Reading antibody mutations against an archaeal HD domain

A proline, the second of two in a row, marks the loop along one side of this binding site. Nearby helices add valines and charged side chains. The target is the HD domain of tRNA (cytidine(56)-2'-O)-methyltransferase from Thermoplasma volcanium.

Target sequence: LINHVKSVKELAVAIAKKTNADINLVTAGALLHDIGRTQVQGITHAVVGADILRREGIDDRVVSIVEKHIGAGIQSEEAVKLGLPPDNYVPETIEEMIVAHADNLFAG

The binder is an antibody Fv with heavy (HC) and light (LC) chains, each numbered sequentially.

Starting design: VH: QVQLQESGPGLVKPSQTLSLTCSFSGFSLSEKHETVGWIRQPSGKGLEWLAHINEKGQTAYNPSLKSRLTISKDTSKNQVSLKITSVTAADTAVYFCARLYYGAIAYLSWGQGTLVTVSS VL: DIQMTQSTSSLSASVGDRVTITCRASQSIDNLLNWYQQKPGKAVKLLIYWASTLESGVPSRFSGSGSGTDYTLTISSLQQEDFATYFCQQSYGYPWTFGQGTKLEIK

Backbone model:
Amino acid sequence: LINHVKSVKELAVAIAKKTNADINLVTAGALLHDIGRTQVQGITHAVVGADILRREGIDDRVVSIVEKHIGAGIQSEEAVKLGLPPDNYVPETIEEMIVAHADNLFAG
Amino acid sequence: QVQLQESGPGLVKPSQTLSLTCSFSGFSLSEKHETVGWIRQPSGKGLEWLAHINEKGQTAYNPSLKSRLTISKDTSKNQVSLKITSVTAADTAVYFCARLYYGAIAYLSWGQGTLVTVSS
Amino acid sequence: DIQMTQSTSSLSASVGDRVTITCRASQSIDNLLNWYQQKPGKAVKLLIYWASTLESGVPSRFSGSGSGTDYTLTISSLQQEDFATYFCQQSYGYPWTFGQGTKLEIK
């Protein structure tokens, strides 16, 4: 887990430096993206991780990166089929897209 | 302070449509991730999840009942409604509405429940 | 559907006892397991989510454990107000389903 997170962070920051993205936001999002795996292992770790960070008072923009980092994103119809609360889990900001993309390259 | 309260007809005849309303306060379905669901409990039996609806109007339904269920919301009134068509005695139950704790993926705040009896 | 089984429907115990209630899922549910307390005439109360995380305001004598398909709720020293029916519920897959309940009664 730690090596995966470090690899995702390094790639995400490298990508962000070639864009107008907020580097600090990308760094925080990448370092924290898998925190939900302390509780659950499946795709719900994004929702669980976002909640952990929200309770800790973490910037909502970081929370959103974590919530939306799974694969190419999950639209609401698909979310219900996968057992997630109904919602749209598709990355929308450049920071969200960068972290989701970097994570996807290391996930398998 | 979050509060939810169910209201319903008490008695419904077979083949009719059962209509239930959940009125709530302390949160709004205009707020992100807010979701209200319906759960029922037949007498002496366990709980059965029916449906829920979020602030964007996105829904999930229990597949075994989906053809008979409609969940809807009125955000300005802080209300969520459930309709069950073509009721039978099997639909006799206490009906609860509840607010989803989004991150926990659990129902945190529940109403007291309202009994609905389907009888001739 | 994911079937949730509470093998004990009724359990008698005395104040001060340690009580364990079990719940088994028909497939792995990735710790997406909630415990609820139900008393007549009162709103259902969430006790535990994510299998082992205690909800705010719930007394510390309640704890949850387990993984995969097998989960437990433990009350370390039973109090008078703990006599109630306890339900587990999975939120891993739709439809969300509940165990049949375990009624905890005064011995």

Every structure and outcome here is a computed view of the interface, with no laboratory measurement behind it. Binder residues carry HC or LC, and other numbered residues are the target's. Each candidate is compared with the parent, the best design so far.

1. What happens when HC K32A is paired with HC Y102T? The candidate ranks worse and is dropped. HC Lys32 only grazes Glu67 in the parent, whereas HC Tyr102 lies against Val47, Glu67 and Pro85 and hydrogen-bonds to Glu67 and Tyr89. Losing the tyrosine seems the likelier cause, but the mutations are not separated and the new complex cannot be modelled reliably.

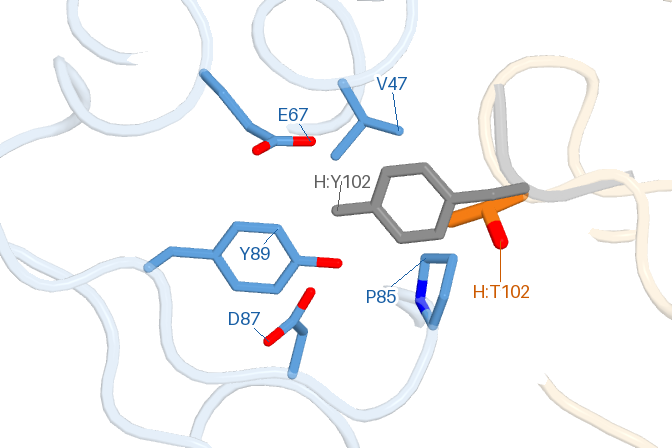
HC Y102T near Val47, Glu67, Pro85 and Tyr89, with the old side chain gray, the new one orange and target residues blue. The close-ups each come from a single predicted structure, whose polar contacts are dashed; the text counts only contacts that most of the models share.

2. How does LC Y94S fare? It is predicted to bind more weakly, so the parent stays. LC Tyr94 covers Val80, Gly83 and Leu84 and hydrogen-bonds to the Leu84 backbone. Serine is probably too short to do the same, though its placement is uncertain.

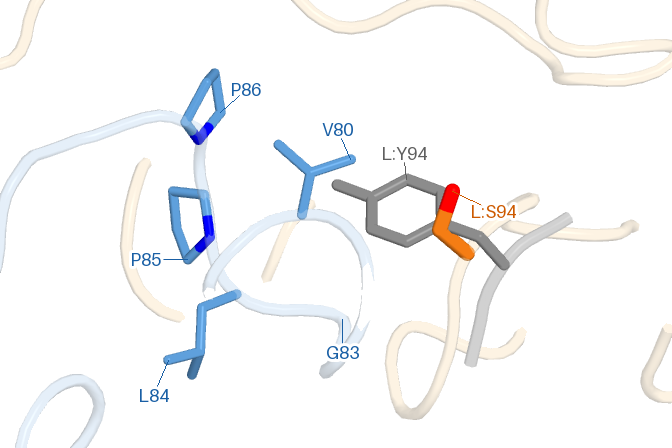
LC Y94S beside Val80, Gly83 and Leu84.

3. What does HC T35Y do? It ranks far better and becomes the parent. HC Thr35 has no steady contact, while tyrosine reaches Pro85 and Pro86 and hydrogen-bonds to the Pro86 backbone. Aromatic rings sit well against proline, which plausibly explains the gain. Elsewhere, HC Tyr101 gains a hydrogen bond to Asp51, while HC Gln58 loses its bond to Ser76 and LC Tyr94 its bond to Leu84.

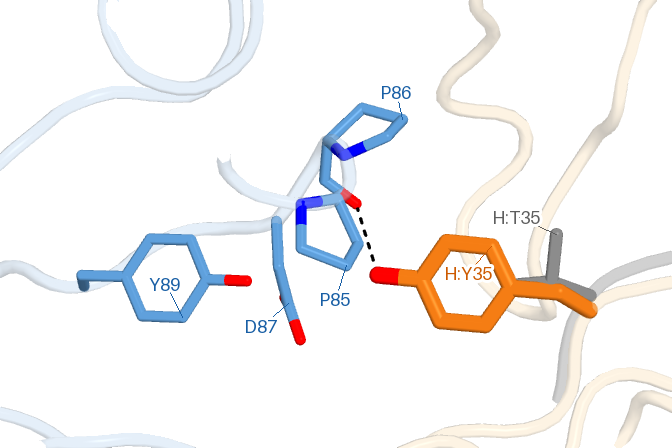
HC T35Y beside Pro85 and Pro86.

4. What is the effect of LC D30L? It is expected to hurt greatly and is not kept. LC Asp30 rests against Val40 and Gln41 and hydrogen-bonds to the backbone of Gln41 and Gly42. Leucine only touches Gln41, suggesting that this loop needs a polar partner for its backbone.

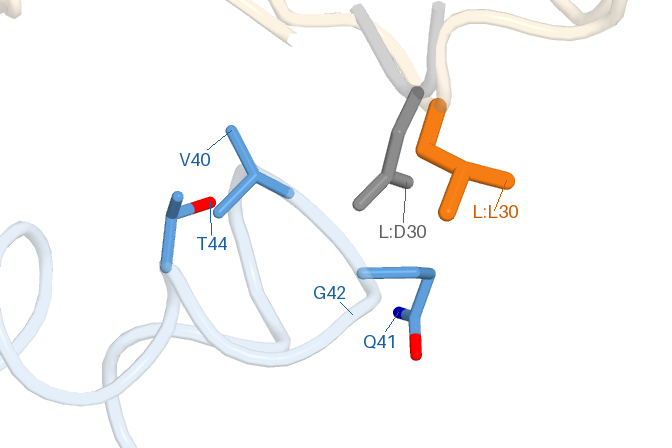
LC D30L beside Val40, Gln41 and Gly42.

5. How does LC Y94F compare? It ranks far worse, leaving the parent in place. The tyrosine contacts Val80, Gly83 and Pro85, and the phenylalanine version has no dependable placement. Only a hydroxyl is removed, and it shows no hydrogen bond to the target in this parent, so the contacts do not explain the drop.

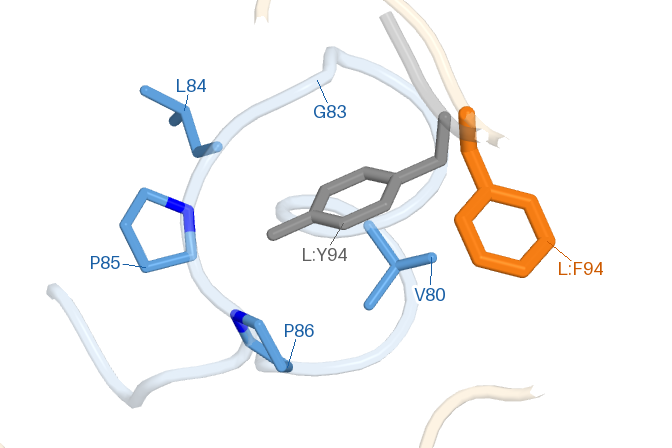
LC Y94F beside Val80, Gly83 and Pro85.

6. What about HC H33W with LC L32S? The pair is predicted to bind much more weakly and is set aside. HC His33 hydrogen-bonds to Glu67 and Asp87, and LC Leu32 sits against Val40 and Thr44. Tryptophan may crowd a polar spot and serine may leave a gap, but without a reliable structure neither can be singled out.

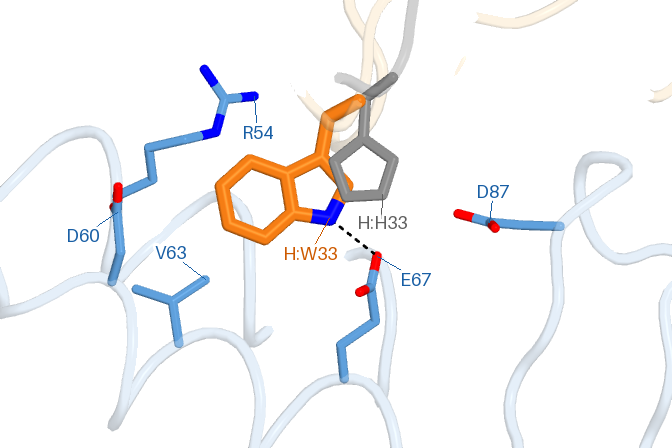
HC H33W near Arg54, Glu67 and Asp87.

7. Where do LC N31H and LC Y94D together stand? They rank far worse and are dropped. LC position 31 only brushes the target either way. LC Asp94 touches Val80 and Lys81 but gives up the tyrosine's contacts with Gly83 and Pro85. A short, charged side chain probably suits this largely nonpolar patch poorly.

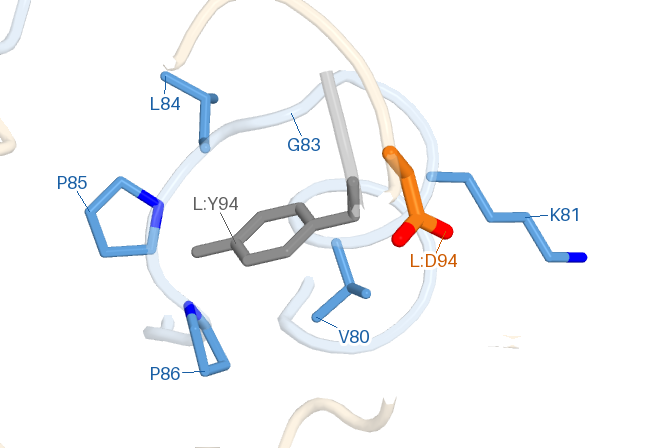
LC Y94D near Val80, Lys81, Gly83 and Pro85.

8. What comes of HC N54S with HC Q58L? The candidate is predicted to bind more tightly, and both mutations carry forward. HC Ser54 loses the asparagine's hydrogen bond to the Pro86 backbone, while HC Leu58 meets Ser76, Pro86 and Asp87 as glutamine does. A more hydrophobic neighbor may suit Pro86, though this pair alone cannot assign credit.

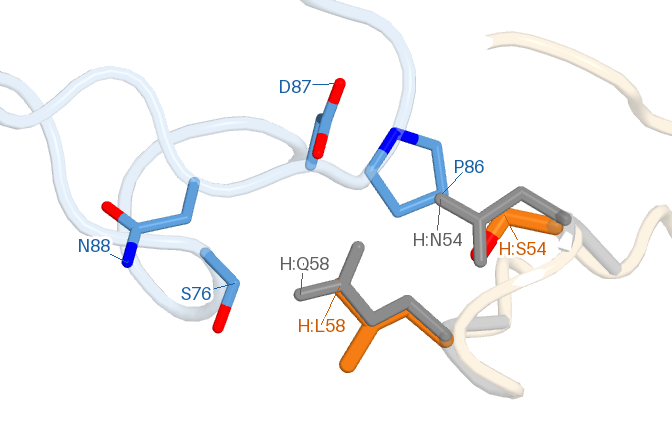
HC Q58L and HC N54S near Ser76, Pro86 and Asp87.

9. How do HC A60L and LC D30I perform together? They are expected to hurt considerably, so neither is kept. HC Ala60 fits against Val80 and Pro86, where leucine may be too large, and isoleucine cannot make the side-chain hydrogen bonds of LC Asp30. Either could be responsible, and the new arrangement is uncertain.

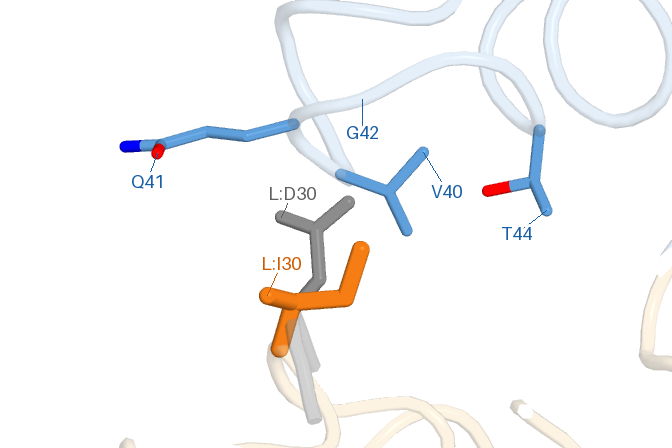
LC D30I beside Val40, Gln41 and Gly42.

10. What if HC L58Q restores the glutamine? The candidate ranks worse, so leucine stays. Glutamine touches Pro86 and hydrogen-bonds to Ser76 and the Asp87 backbone, in place of leucine's broader packing. With HC Ser54 held constant, this isolates a benefit from leucine. The hydrogen bonds may not repay the cost of taking an amide out of water.

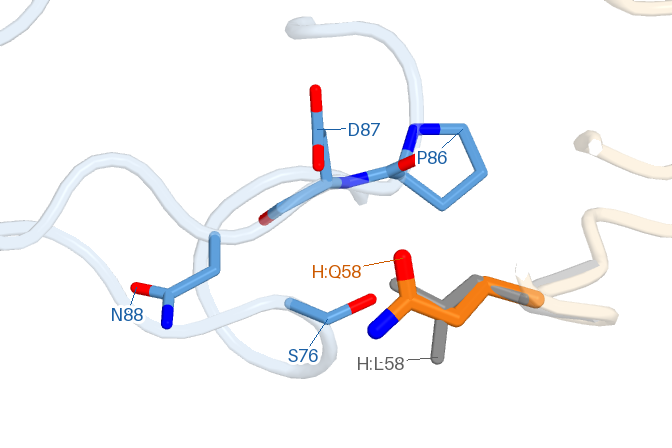
HC L58Q near Ser76, Pro86 and Asp87.

11. What does LC L32F change? It is predicted to bind far more weakly and is discarded. Phenylalanine keeps leucine's contacts with Val40 and Thr44 and adds Gly42, but LC Asp30 loses its contact with Val40 and its hydrogen bond to the Gln41 backbone. The larger ring seems to disturb its neighbor's hold on the loop.

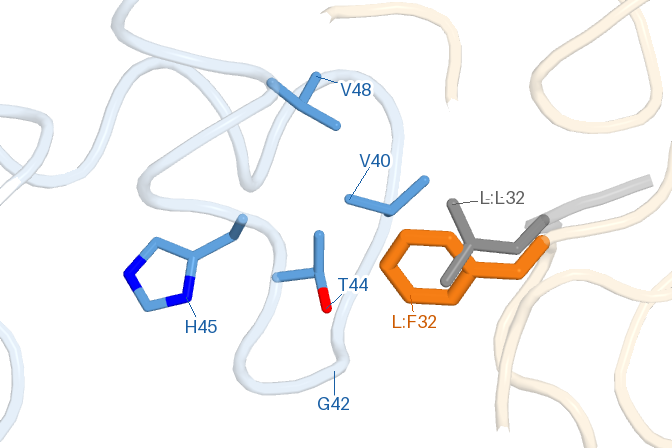
LC L32F beside Val40, Gly42 and Thr44.

12. And HC L58H? It ranks worse, and the parent stands. Histidine meets Ser76, Pro86 and Asp87 just as leucine does, while HC Tyr101 loses its hydrogen bond to Asp51. Taken with the glutamine result, this suggests a preference for a nonpolar side chain here.

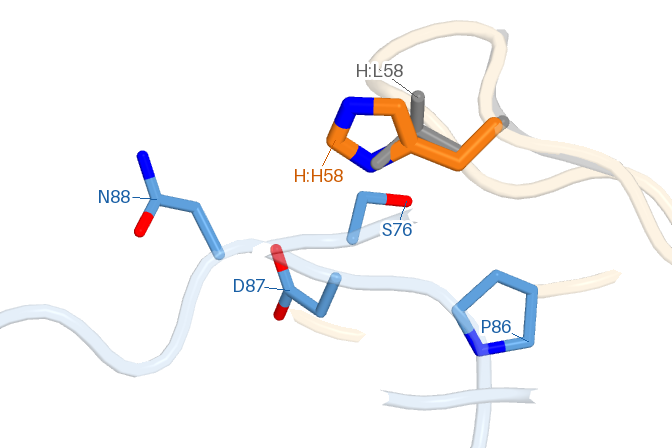
HC L58H near Ser76, Pro86 and Asp87.

13. What follows from HC Y101R with HC I105F? The pair is expected to help and forms the new parent. HC Arg101 trades tyrosine's hydrogen bonds to Asp51 and Arg55 for a salt bridge with Asp51, although it lies close to the positive Arg55. HC Phe105 keeps isoleucine's contacts with Thr44 and Val47 and extends to Val48 and Pro85. HC His33 also gains a hydrogen bond to Arg54. Charge pairing, fuller packing or both could account for the gain.

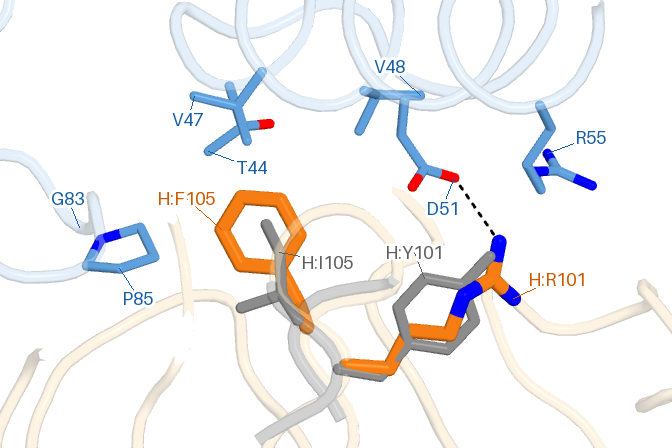
HC I105F and HC Y101R near Val47, Val48, Asp51, Arg55 and Pro85.

14. How does HC Y35R fare alongside LC D30L? The candidate ranks far worse and is dropped. HC Arg35 keeps the hydrogen bond to the Pro86 backbone and adds a salt bridge with Asp87, but no longer lies against the prolines. LC Leu30 again lacks the bonds to Gln41 and Gly42. Since LC D30L ranks far worse alone, the arginine's share is unclear.

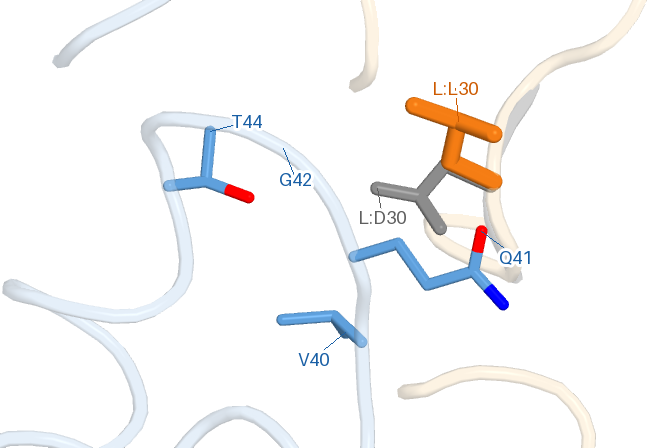
LC D30L near Val40, Gln41, Gly42 and Thr44.

15. What if HC Y102H accompanies LC D30L? This candidate is predicted to bind more weakly and is not kept. HC His102 preserves the tyrosine's hydrogen bonds to Glu67 and Tyr89 and its contacts with Val47 and Pro85. The backbone bonds missing at LC Leu30 are the likelier cause, though histidine is not tested alone.

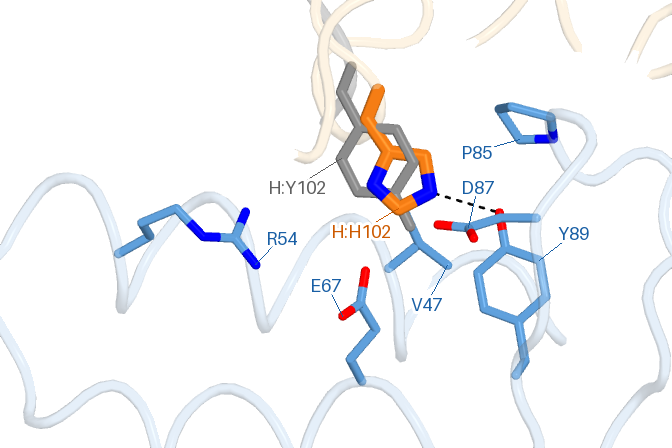
HC Y102H near Val47, Glu67, Pro85 and Tyr89.

16. What results from HC A60V with LC Y94N? The pair ranks far worse, and the parent stays. HC Val60 touches Val80 and Pro86 as alanine does, but LC Asn94 makes no lasting contact where tyrosine spans Val80, Gly83, Leu84 and Pro85. That uncovered patch is the probable cause, although valine may contribute.

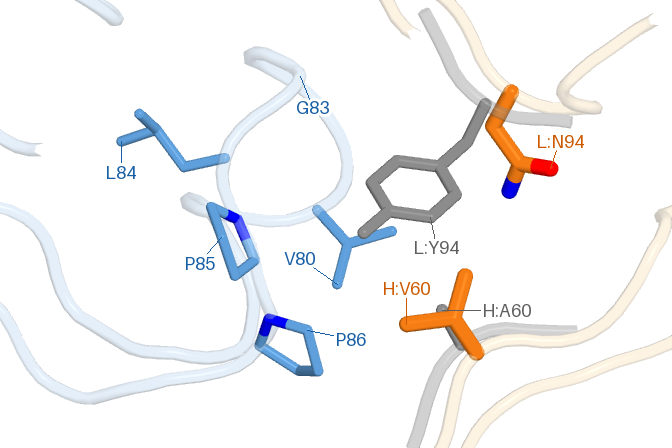
LC Y94N and HC A60V near Val80, Gly83, Leu84, Pro85 and Pro86.

The best design overall is candidate 13, which carries HC T35Y, N54S, Q58L, Y101R and I105F with an unchanged LC. It ranks far better than the start, and its interface is predicted with confidence.

Final design: VH: QVQLQESGPGLVKPSQTLSLTCSFSGFSLSEKHEYVGWIRQPSGKGLEWLAHISEKGLTAYNPSLKSRLTISKDTSKNQVSLKITSVTAADTAVYFCARLRYGAFAYLSWGQGTLVTVSS VL: DIQMTQSTSSLSASVGDRVTITCRASQSIDNLLNWYQQKPGKAVKLLIYWASTLESGVPSRFSGSGSGTDYTLTISSLQQEDFATYFCQQSYGYPWTFGQGTKLEIK

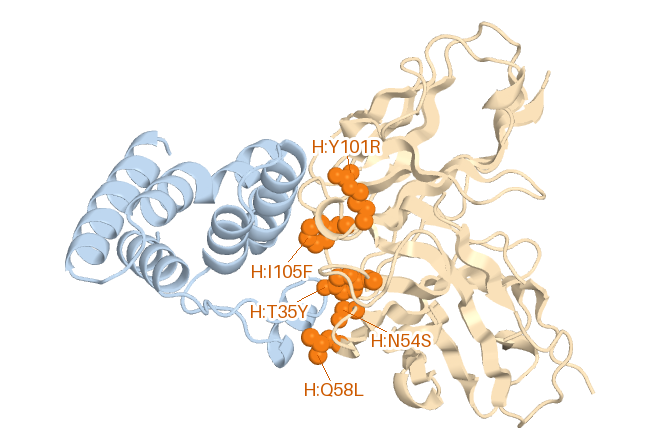
The whole final complex, with the target pale blue, the binder pale orange and side chains that differ from the start as orange spheres.

What does this target want from a binder? Along the stretch from Val80 to Asp87, the predictions favor tyrosines at HC 35 and LC 94 and a nonpolar leucine at HC 58. At the loop from Val40 to Gly42, they favor LC Asp30 to hydrogen-bond with the backbone, with the moderately sized LC Leu32 beside it. On the helices, they favor HC Arg101 facing Asp51 together with HC Phe105 over Val47 and Val48. HC His33 and HC Tyr102 supply hydrogen bonds to Glu67, and the small HC Ala60 fits by Pro86, though these positions are tested only in paired mutations.

The predictions argue against hydrophobic replacements at LC 30, a bulky ring at LC 32, glutamine or histidine at HC 58, and every substitute tried for LC Tyr94, even phenylalanine.